# Designing a nanobody against a CspA family cold shock protein

The target was a CspA family cold shock protein from Sphingomonadaceae, a member of a family known for binding single-stranded nucleic acids.

Target sequence: MSLSNPFRKRPSTALVTQDLVCRSSELSGTVCFFNGAAGFGLITPDRGGGDAFVHVSAINASGLTRLSRNERVRYVLRTDSRGQTCAHDLVLLDG

The site lay across several β-strands and their neighbouring loops, with exposed aromatic side chains bordered by polar and charged ones. The binder was a nanobody (VHH) of 118 residues.

Starting design: EVQLQESGGGLVQAGGSLRLSCAASGSFSDVRFVGWYRQAPGKQREVVAVILSSGITFYVDSVKGRFTISRDNAKNTVYLQMNSLKPEDTAVYYCNVLLKKSGDNEEWGKGTLVTVSS

Co-folded model of the target and the binder:
Amino acid sequence: MSLSNPFRKRPSTALVTQDLVCRSSELSGTVCFFNGAAGFGLITPDRGGGDAFVHVSAINASGLTRLSRNERVRYVLRTDSRGQTCAHDLVLLDG
Amino acid sequence: EVQLQESGGGLVQAGGSLRLSCAASGSFSDVRFVGWYRQAPGKQREVVAVILSSGITFYVDSVKGRFTISRDNAKNTVYLQMNSLKPEDTAVYYCNVLLKKSGDNEEWGKGTLVTVSS
Repeated sequence: MSLSNPFRKRPSTALVTQDLVCRSSELSGTVCFFNGAAGFGLITPDRGGGDAFVHVSAINASGLTRLSRNERVRYVLRTDSRGQTCAHDLVLLDG
Repeated sequence: EVQLQESGGGLVQAGGSLRLSCAASGSFSDVRFVGWYRQAPGKQREVVAVILSSGITFYVDSVKGRFTISRDNAKNTVYLQMNSLKPEDTAVYYCNVLLKKSGDNEEWGKGTLVTVSS
């Protein structure tokens, strides 16, 4: 009952789940750069600080094909195991 | 306007290392970011690493832990240290810069070829 199954290895999937950031920390900001050929965008956060980086894969995962400079967005920050923080779960703000 | 010159490309065996340099003729003090990109034959140019004016760095997943972007402001030079190279890293590597005043218009270098043999 307390014996673990030795054939149920903990795959690297468990490491991926450790990297997820709590969604209670939703942020808002303004797109200051996007280029589809560049493959990323930058979001200036409303609360100040440095620009947030968003990879095109996260833009696509949010249901968007592109961003435009000066668009208003809501997003969350996710930090991976190497300390890199990027924007995810983008939602265009209507106003 | 900034003129960019890449160097440090070449032929290297898999598992090896190279250091690319991108020297700017103008000041990096007026940039929003400096980046390294690569283009394999027949493929679209893709971002590899970016360093923002704040010093914050970003890497594409395929190079994390292997590549490091860094900046030497005294030399107006940005570096890409590439370790544990794989044949899949074979590409022409370009540096670019976005000046704060240029909106979305990046300036690009001419590229330097990196070939990783198996």

Residues are numbered sequentially along each chain, without an antibody numbering scheme. Every structure and binding outcome here was predicted by computer, and none was measured.

At the start, binder F33, V47, V50, L52, F58 and L98 covered a hydrophobic patch formed by target F33, F40, L42 and F53. Around it, binder R32, K64 and D104 made salt bridges to target D51, D80 and R69, respectively. Both chains had a phenylalanine at position 33, so the two need keeping apart.

Swaps always refer to the binder. Each variant was built on and compared with the reference, the best design up to that point.

## D104Q and E106N

With D104Q and E106N, the predicted affinity for the target stayed about where it was. In CDR3, D104 had formed a salt bridge with target R69, while E106 had rested on target F33 and hydrogen-bonded to N35. Neither new amide kept a steady contact, although binder V47 gained a backbone hydrogen bond to target A38. The lost polar contacts may have been worth little, or the gain may have offset them. The starting design remained the reference.

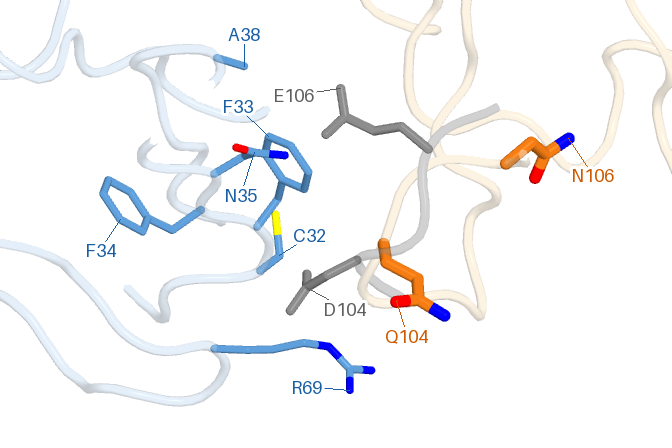
D104Q and E106N near target F33, N35 and R69, with old side chains in gray, new ones in orange and target residues in blue. Each close-up shows one of several predicted models, with close polar atoms joined by dashes; only those that persist from model to model count as bonds in the text.

## E106L

The E106L variant was predicted to bind the target better. Leucine gave up the side-chain hydrogen bond to target N35 but lay against both that residue and target F33. Binder D104 also settled against target F33 and made a backbone hydrogen bond to N35, while binder D61 came near the like-charged target D80. A nonpolar side chain probably suited the aromatic surface better than a carboxylate, which is costly to strip of water. This variant became the reference.

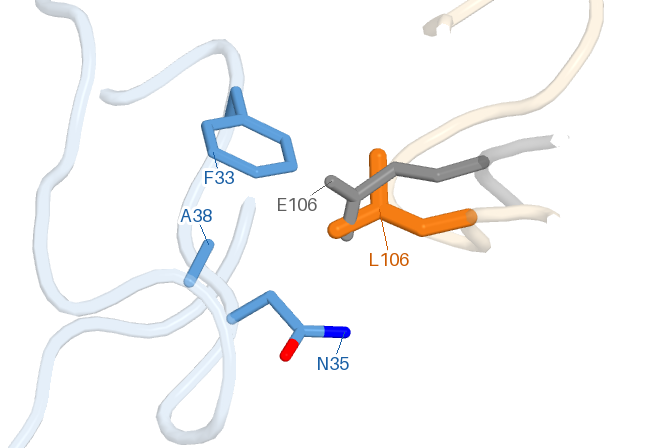
E106L beside target F33, N35 and A38.

## V50I and D104W

The variant with V50I and D104W probably bound less strongly, going by the prediction. In CDR2, I50 touched target F40 and F53 as valine had. W104 stayed against target F33 but lacked the backbone hydrogen bond to N35. Elsewhere, binder F58, K64 and L106 lost touch with target C86, R82 and F33, respectively. Added bulk at either position may have shifted the fit, and both swaps were dropped.

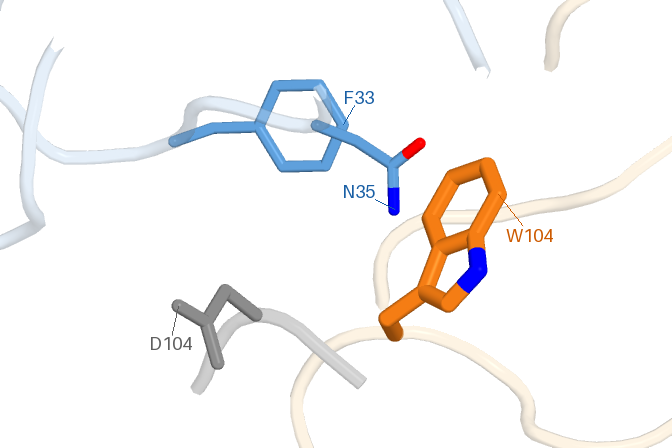
D104W near target F33 and N35, with the old binder laid onto the new pose.

## F58N and L98K

As a result of F58N and L98K, much of the predicted affinity was lost. F58 in CDR2 had covered target F53, Q84 and C86, and L98 in CDR3 had leaned on target F33. The variant could not be placed reliably on the target, so its contacts were unknown. Replacing hydrophobic side chains with a polar and a charged one plausibly left the patch poorly matched. Neither swap was kept.

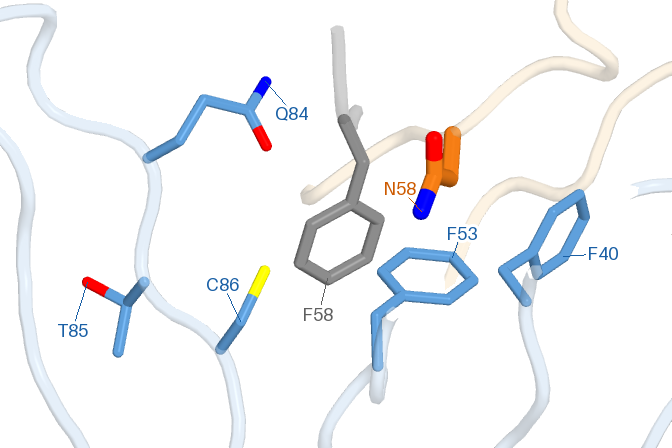
F58N with target F53, Q84 and C86.

## F33Y and F58P

Modelled engagement of the target by the F33Y and F58P variant waned sharply. In CDR1, tyrosine kept the contacts with target F33 and F40 but lost L42. Proline at 58 retained only target F53, giving up Q84 and C86, and binder D104 left target F33. The added hydroxyl may have suited the patch poorly, while proline removed a ring's reach and constrained the backbone. Their effects could not be separated, and the reference stood.

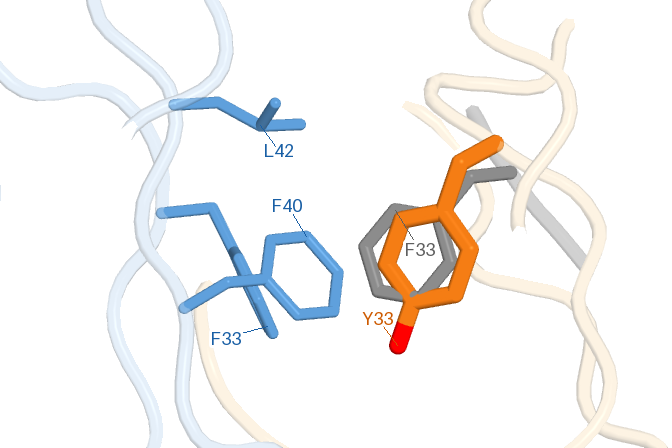
F33Y against target F33, F40 and L42.

## L98F and L106N

Think of L98F with L106N as a large downgrade to predicted binding. F98 met target F33 as leucine had, but N106 held neither target F33 nor N35. Binder D104 lost its contacts with the same residues, and binder R32 gained one with target C32. Losing the nonpolar cover at 106 was a plausible cause, though the larger ring at 98 could have contributed. The pair was discarded.

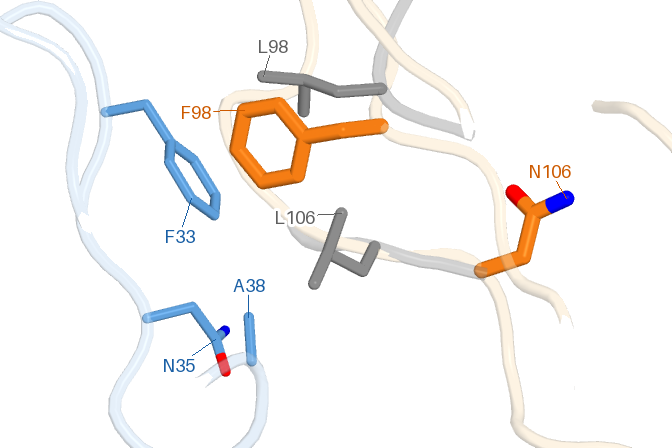
L98F and L106N near target F33, N35 and A38.

## R32K and F58W

With R32K and F58W, the predicted affinity rose. In CDR1, lysine preserved arginine's contact with target L42 and its salt bridge to D51. Tryptophan at 58 kept target F53 and Q84 and exchanged C86 for H55. The broader ring reaching a histidine offered a likely explanation, but the lysine may also have helped. Both swaps entered the reference, joining E106L.

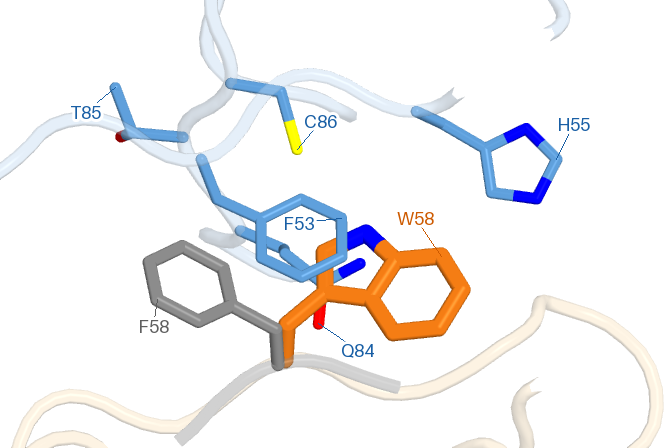
F58W among target F53, H55, Q84 and C86.

## V34A and L99S

The V34A and L99S variant was predicted to bind about as well as the reference. Position 34 in CDR1 and position 99 in CDR3 had no steady contact with the target before or after. Shrinking these side chains together was apparently tolerated, and the reference was unchanged.

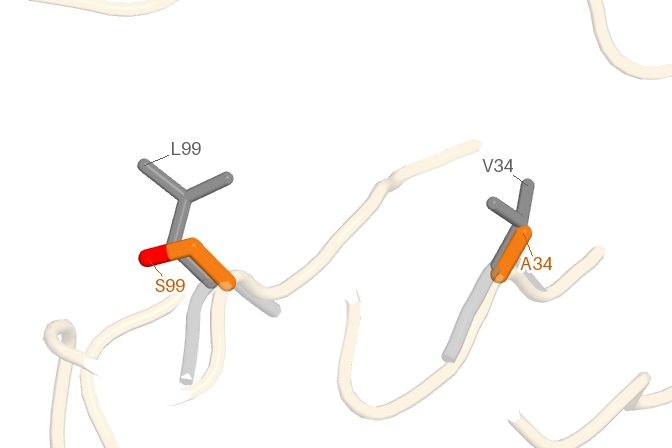
V34A and L99S, with no target residue close enough to be drawn.

## W58N

The W58N variant was expected to bind less strongly. Asparagine still reached target F53 and Q84 but not H55, and binder D104 lost a hydrogen bond to the backbone of target F34. As a lone swap, this gave direct evidence about position 58: a small amide seemed unable to replace the broad aromatic surface. Tryptophan was retained.

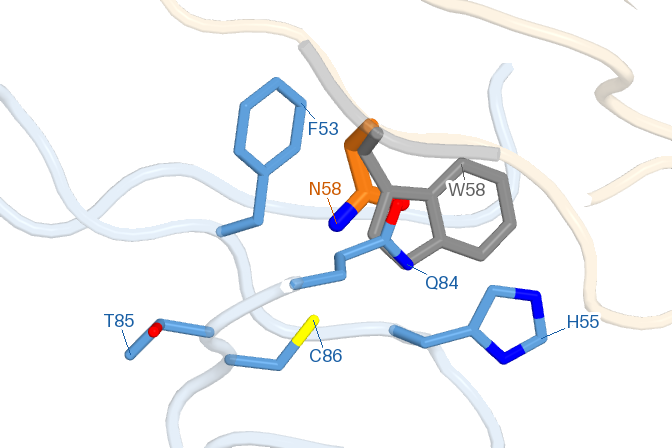
W58N beside target F53, H55 and Q84.

## K100R and D104N

As a result of K100R and D104N, predicted affinity was neither appreciably gained nor lost. Position 100 in CDR3 made no steady contact with either side chain. N104 lost target F33 but kept aspartate's contact with R69, its hydrogen bond to the F34 backbone and its backbone hydrogen bond to N35. A negative charge at 104 therefore seemed dispensable. The reference stayed as it was.

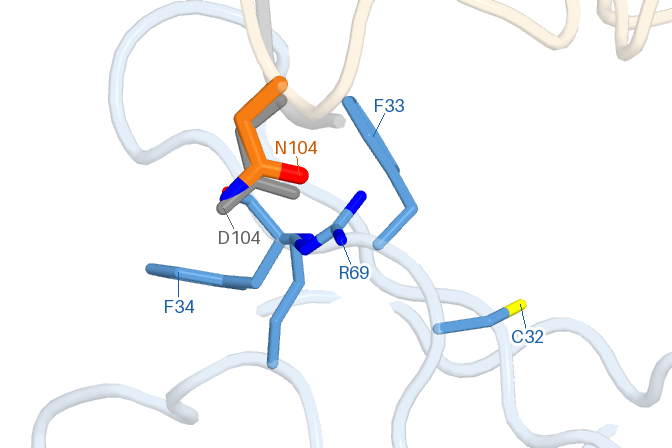
D104N near target F33, F34 and R69.

## F33S and L98F

Predicted engagement by the F33S and L98F variant waned. Serine only grazed target F33 and F40 and no longer reached L42, while F98 spread from target F33 onto N35, A38 and F40. CDR3 contacts also shifted: binder K101 and N105 gained hydrogen bonds to target R69 and N35, respectively, and binder D104 lost its hold on target F33, F34 and N35. The new ring may have partly filled in for the missing one, but the pair was not kept.

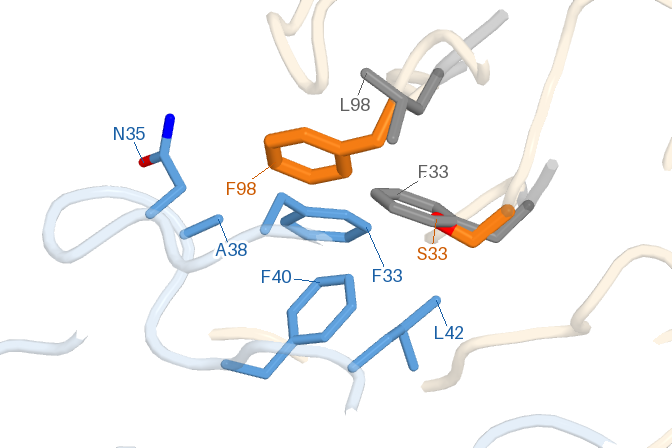
F33S and L98F over target F33, N35, A38, F40 and L42.

## V50I and Y59F

Think of V50I with Y59F as a downgrade to computed binding. I50 still touched target F40 and F53, and F59 in CDR2 kept the backbone hydrogen bond to target Q84. Binder V47 lost target F40, while binder Y37 and L106 gained contacts with target A38. Both variants containing V50I had now fallen behind, which suggested limited room there, although the swap was never tested alone. The reference held.

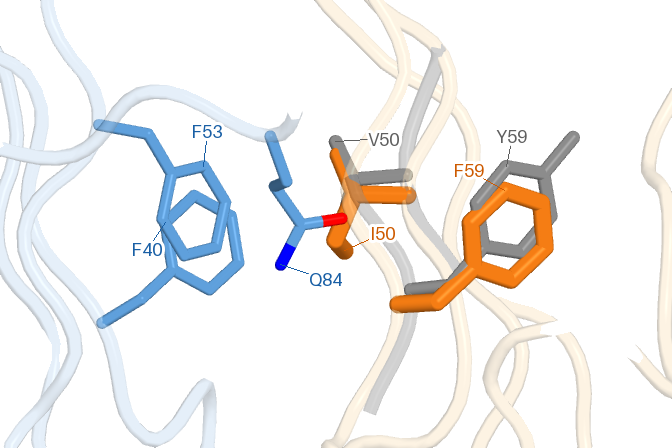
V50I and Y59F with target F40, F53 and Q84.

## F33K and Y59H

With F33K and Y59H, the predicted affinity fell steeply, and no trustworthy bound arrangement emerged. Binder F33 had sat among target F33, F40 and L42, where a lysine charge would be hard to bury. Y59 had bonded to target Q84 through its backbone, which histidine could in principle also do. Chemistry thus pointed more toward F33K, without proving it. Both swaps were dropped.

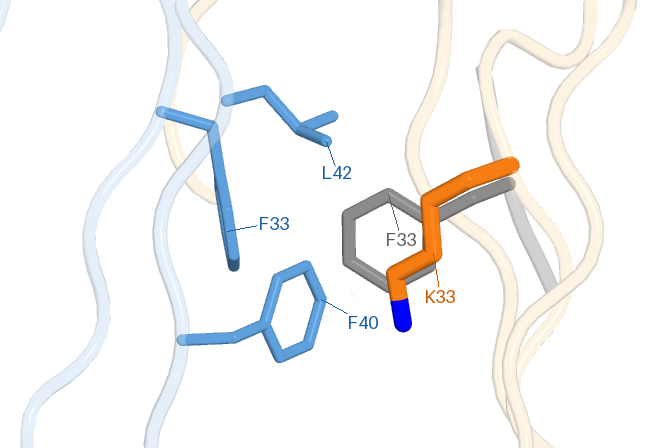
F33K with target F33, F40 and L42.

## V50R

The V50R variant was predicted to bind the target far worse, and its position on the target was uncertain. Valine had fitted against target F40 and F53. Arginine was probably too long and too highly charged for that space between aromatic rings. This single swap was enough to undo the modelled complex, and valine stayed.

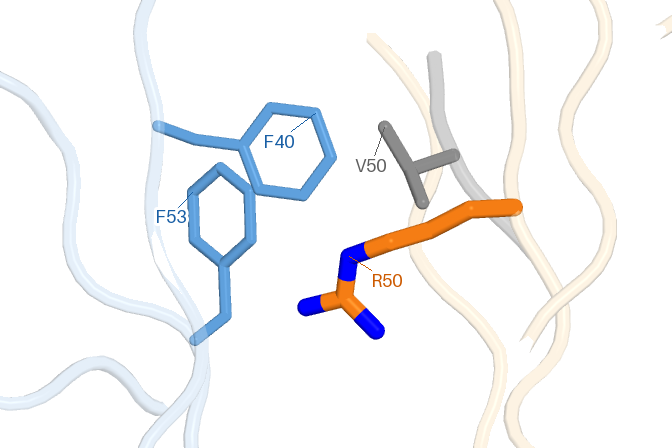
V50R with target F40 and F53.

## F33I and D104E

The F33I and D104E variant probably bound far less strongly, according to the model. Isoleucine still contacted target F33, F40 and L42. E104 merely brushed target N35, losing aspartate's hydrogen bonds and its contacts with target F33 and R69, and binder L106 came away from target F33 and N35. Glutamate may have unsettled CDR3, or isoleucine may have been a poor substitute for a flat ring. Neither was carried forward.

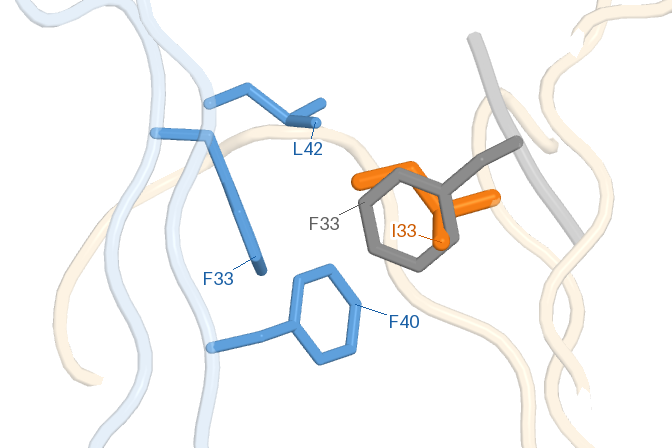
F33I against target F33, F40 and L42.

## V31I and V34A

As a result of V31I and V34A, predicted affinity was gained. Neither CDR1 position touched the target steadily before or after. Nearby, binder K32 gained a hydrogen bond to the backbone of target C32, while binder D104 lost its bond to the backbone of target F34. These contacts did not clearly explain the gain, which may have come from a change in loop shape. V34A had appeared earlier in a neutral pair, but neither swap was isolated. Both entered the reference.

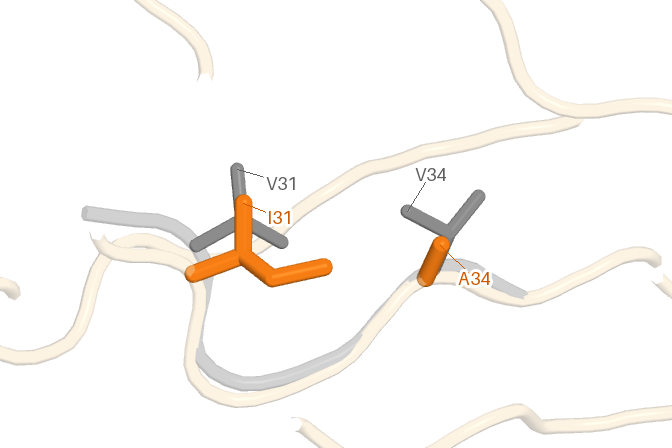
V31I and V34A, with no target residue near enough to be drawn.

## S54H

Modelled engagement by the S54H variant persisted essentially unchanged. Serine and histidine alike only skimmed target G50. This CDR2 position seemed to lie at the rim, where a larger side chain found little to hold. The reference kept its serine.

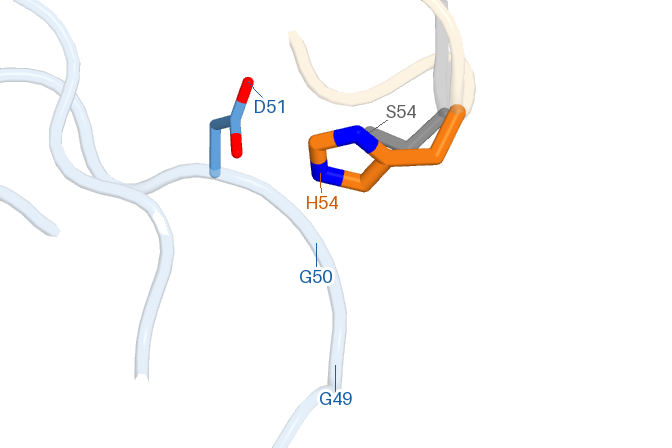
S54H near target G49, G50 and D51.

## Y59E and G103E

Think of Y59E with G103E as a downgrade to predicted binding. E59 kept the backbone hydrogen bond to target Q84. In CDR3, E103 lay against target R69 and formed a salt bridge where glycine had made only slight contact. However, binder D104 lost target F34 and R69, and binder W108 lost target A38. The new ion pair may have come at its neighbour's expense, or losing the tyrosine ring may have mattered. The pair was set aside.

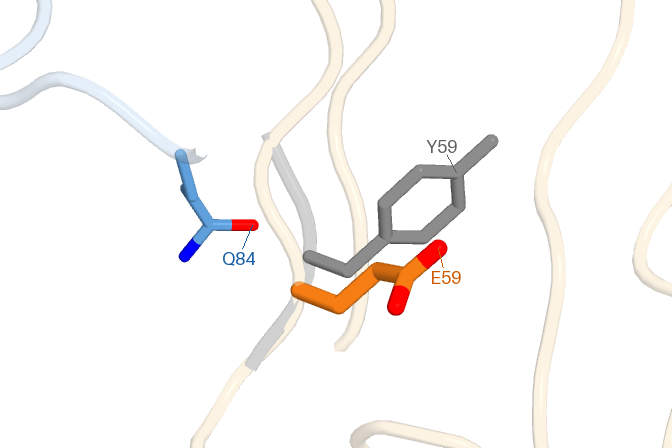
Y59E beside target Q84.

## D104Y

With D104Y, the predicted affinity stayed about level. Tyrosine kept target F33 and R69, exchanged F34 for C32, and hydrogen-bonded to the R69 backbone, while the bond to N35 disappeared. Binder K32 also lost its hydrogen bond to target C32. Gains and losses apparently balanced, and the reference kept aspartate.

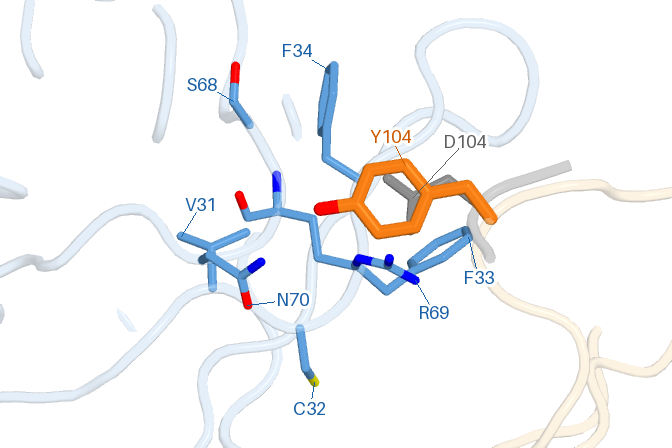
D104Y among target C32, F33, F34 and R69.

## The final design

The best design overall carried V31I, R32K, V34A, F58W and E106L. It was predicted to bind far better than the start, with a confidently modelled interface.

Final design: EVQLQESGGGLVQAGGSLRLSCAASGSFSDIKFAGWYRQAPGKQREVVAVILSSGITWYVDSVKGRFTISRDNAKNTVYLQMNSLKPEDTAVYYCNVLLKKSGDNLEWGKGTLVTVSS

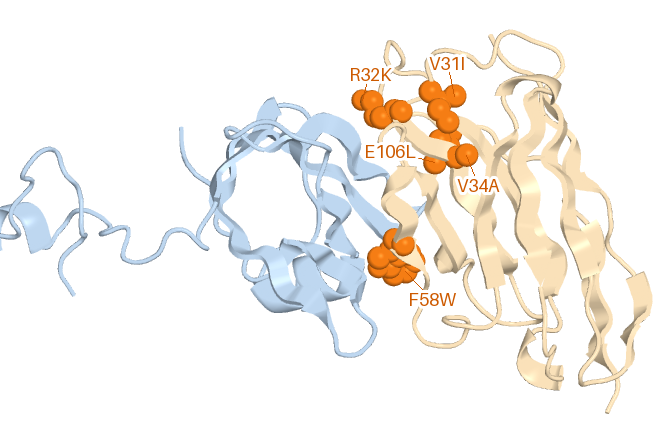
The whole final complex, with the target in pale blue, the binder in pale orange and side chains that differ from the start as orange spheres.

## What this target wants from a binder

The predictions favored close, nonpolar cover of the target's aromatic patch. At binder 33, they favored phenylalanine against target F33, F40 and L42: every variant replacing it fell behind, although each carried a second swap. They favored compact valine at 50 against target F40 and F53, and a broad aromatic at 58, where tryptophan spanned target F53, H55 and Q84. Leucine was the choice at 106, over target F33 and N35, and no variant replacing L98 improved on it.

Around this core, binder K32 bonded to the backbone of target C32, binder Y59 used its own backbone to bond to target Q84, and binder K64 paired with target D80. Position 104 accepted asparagine or tyrosine without predicted benefit, though pairs containing tryptophan or glutamate there fared worse. Positions 54, 99 and 100 appeared tolerant, while the pair at 31 and 34 helped without touching the target.

The predictions argued against putting charge into the hydrophobic core, shrinking the rings at 33 and 58, or enlarging position 50. They also gave no reason to trade existing packing for an extra salt bridge at the rim.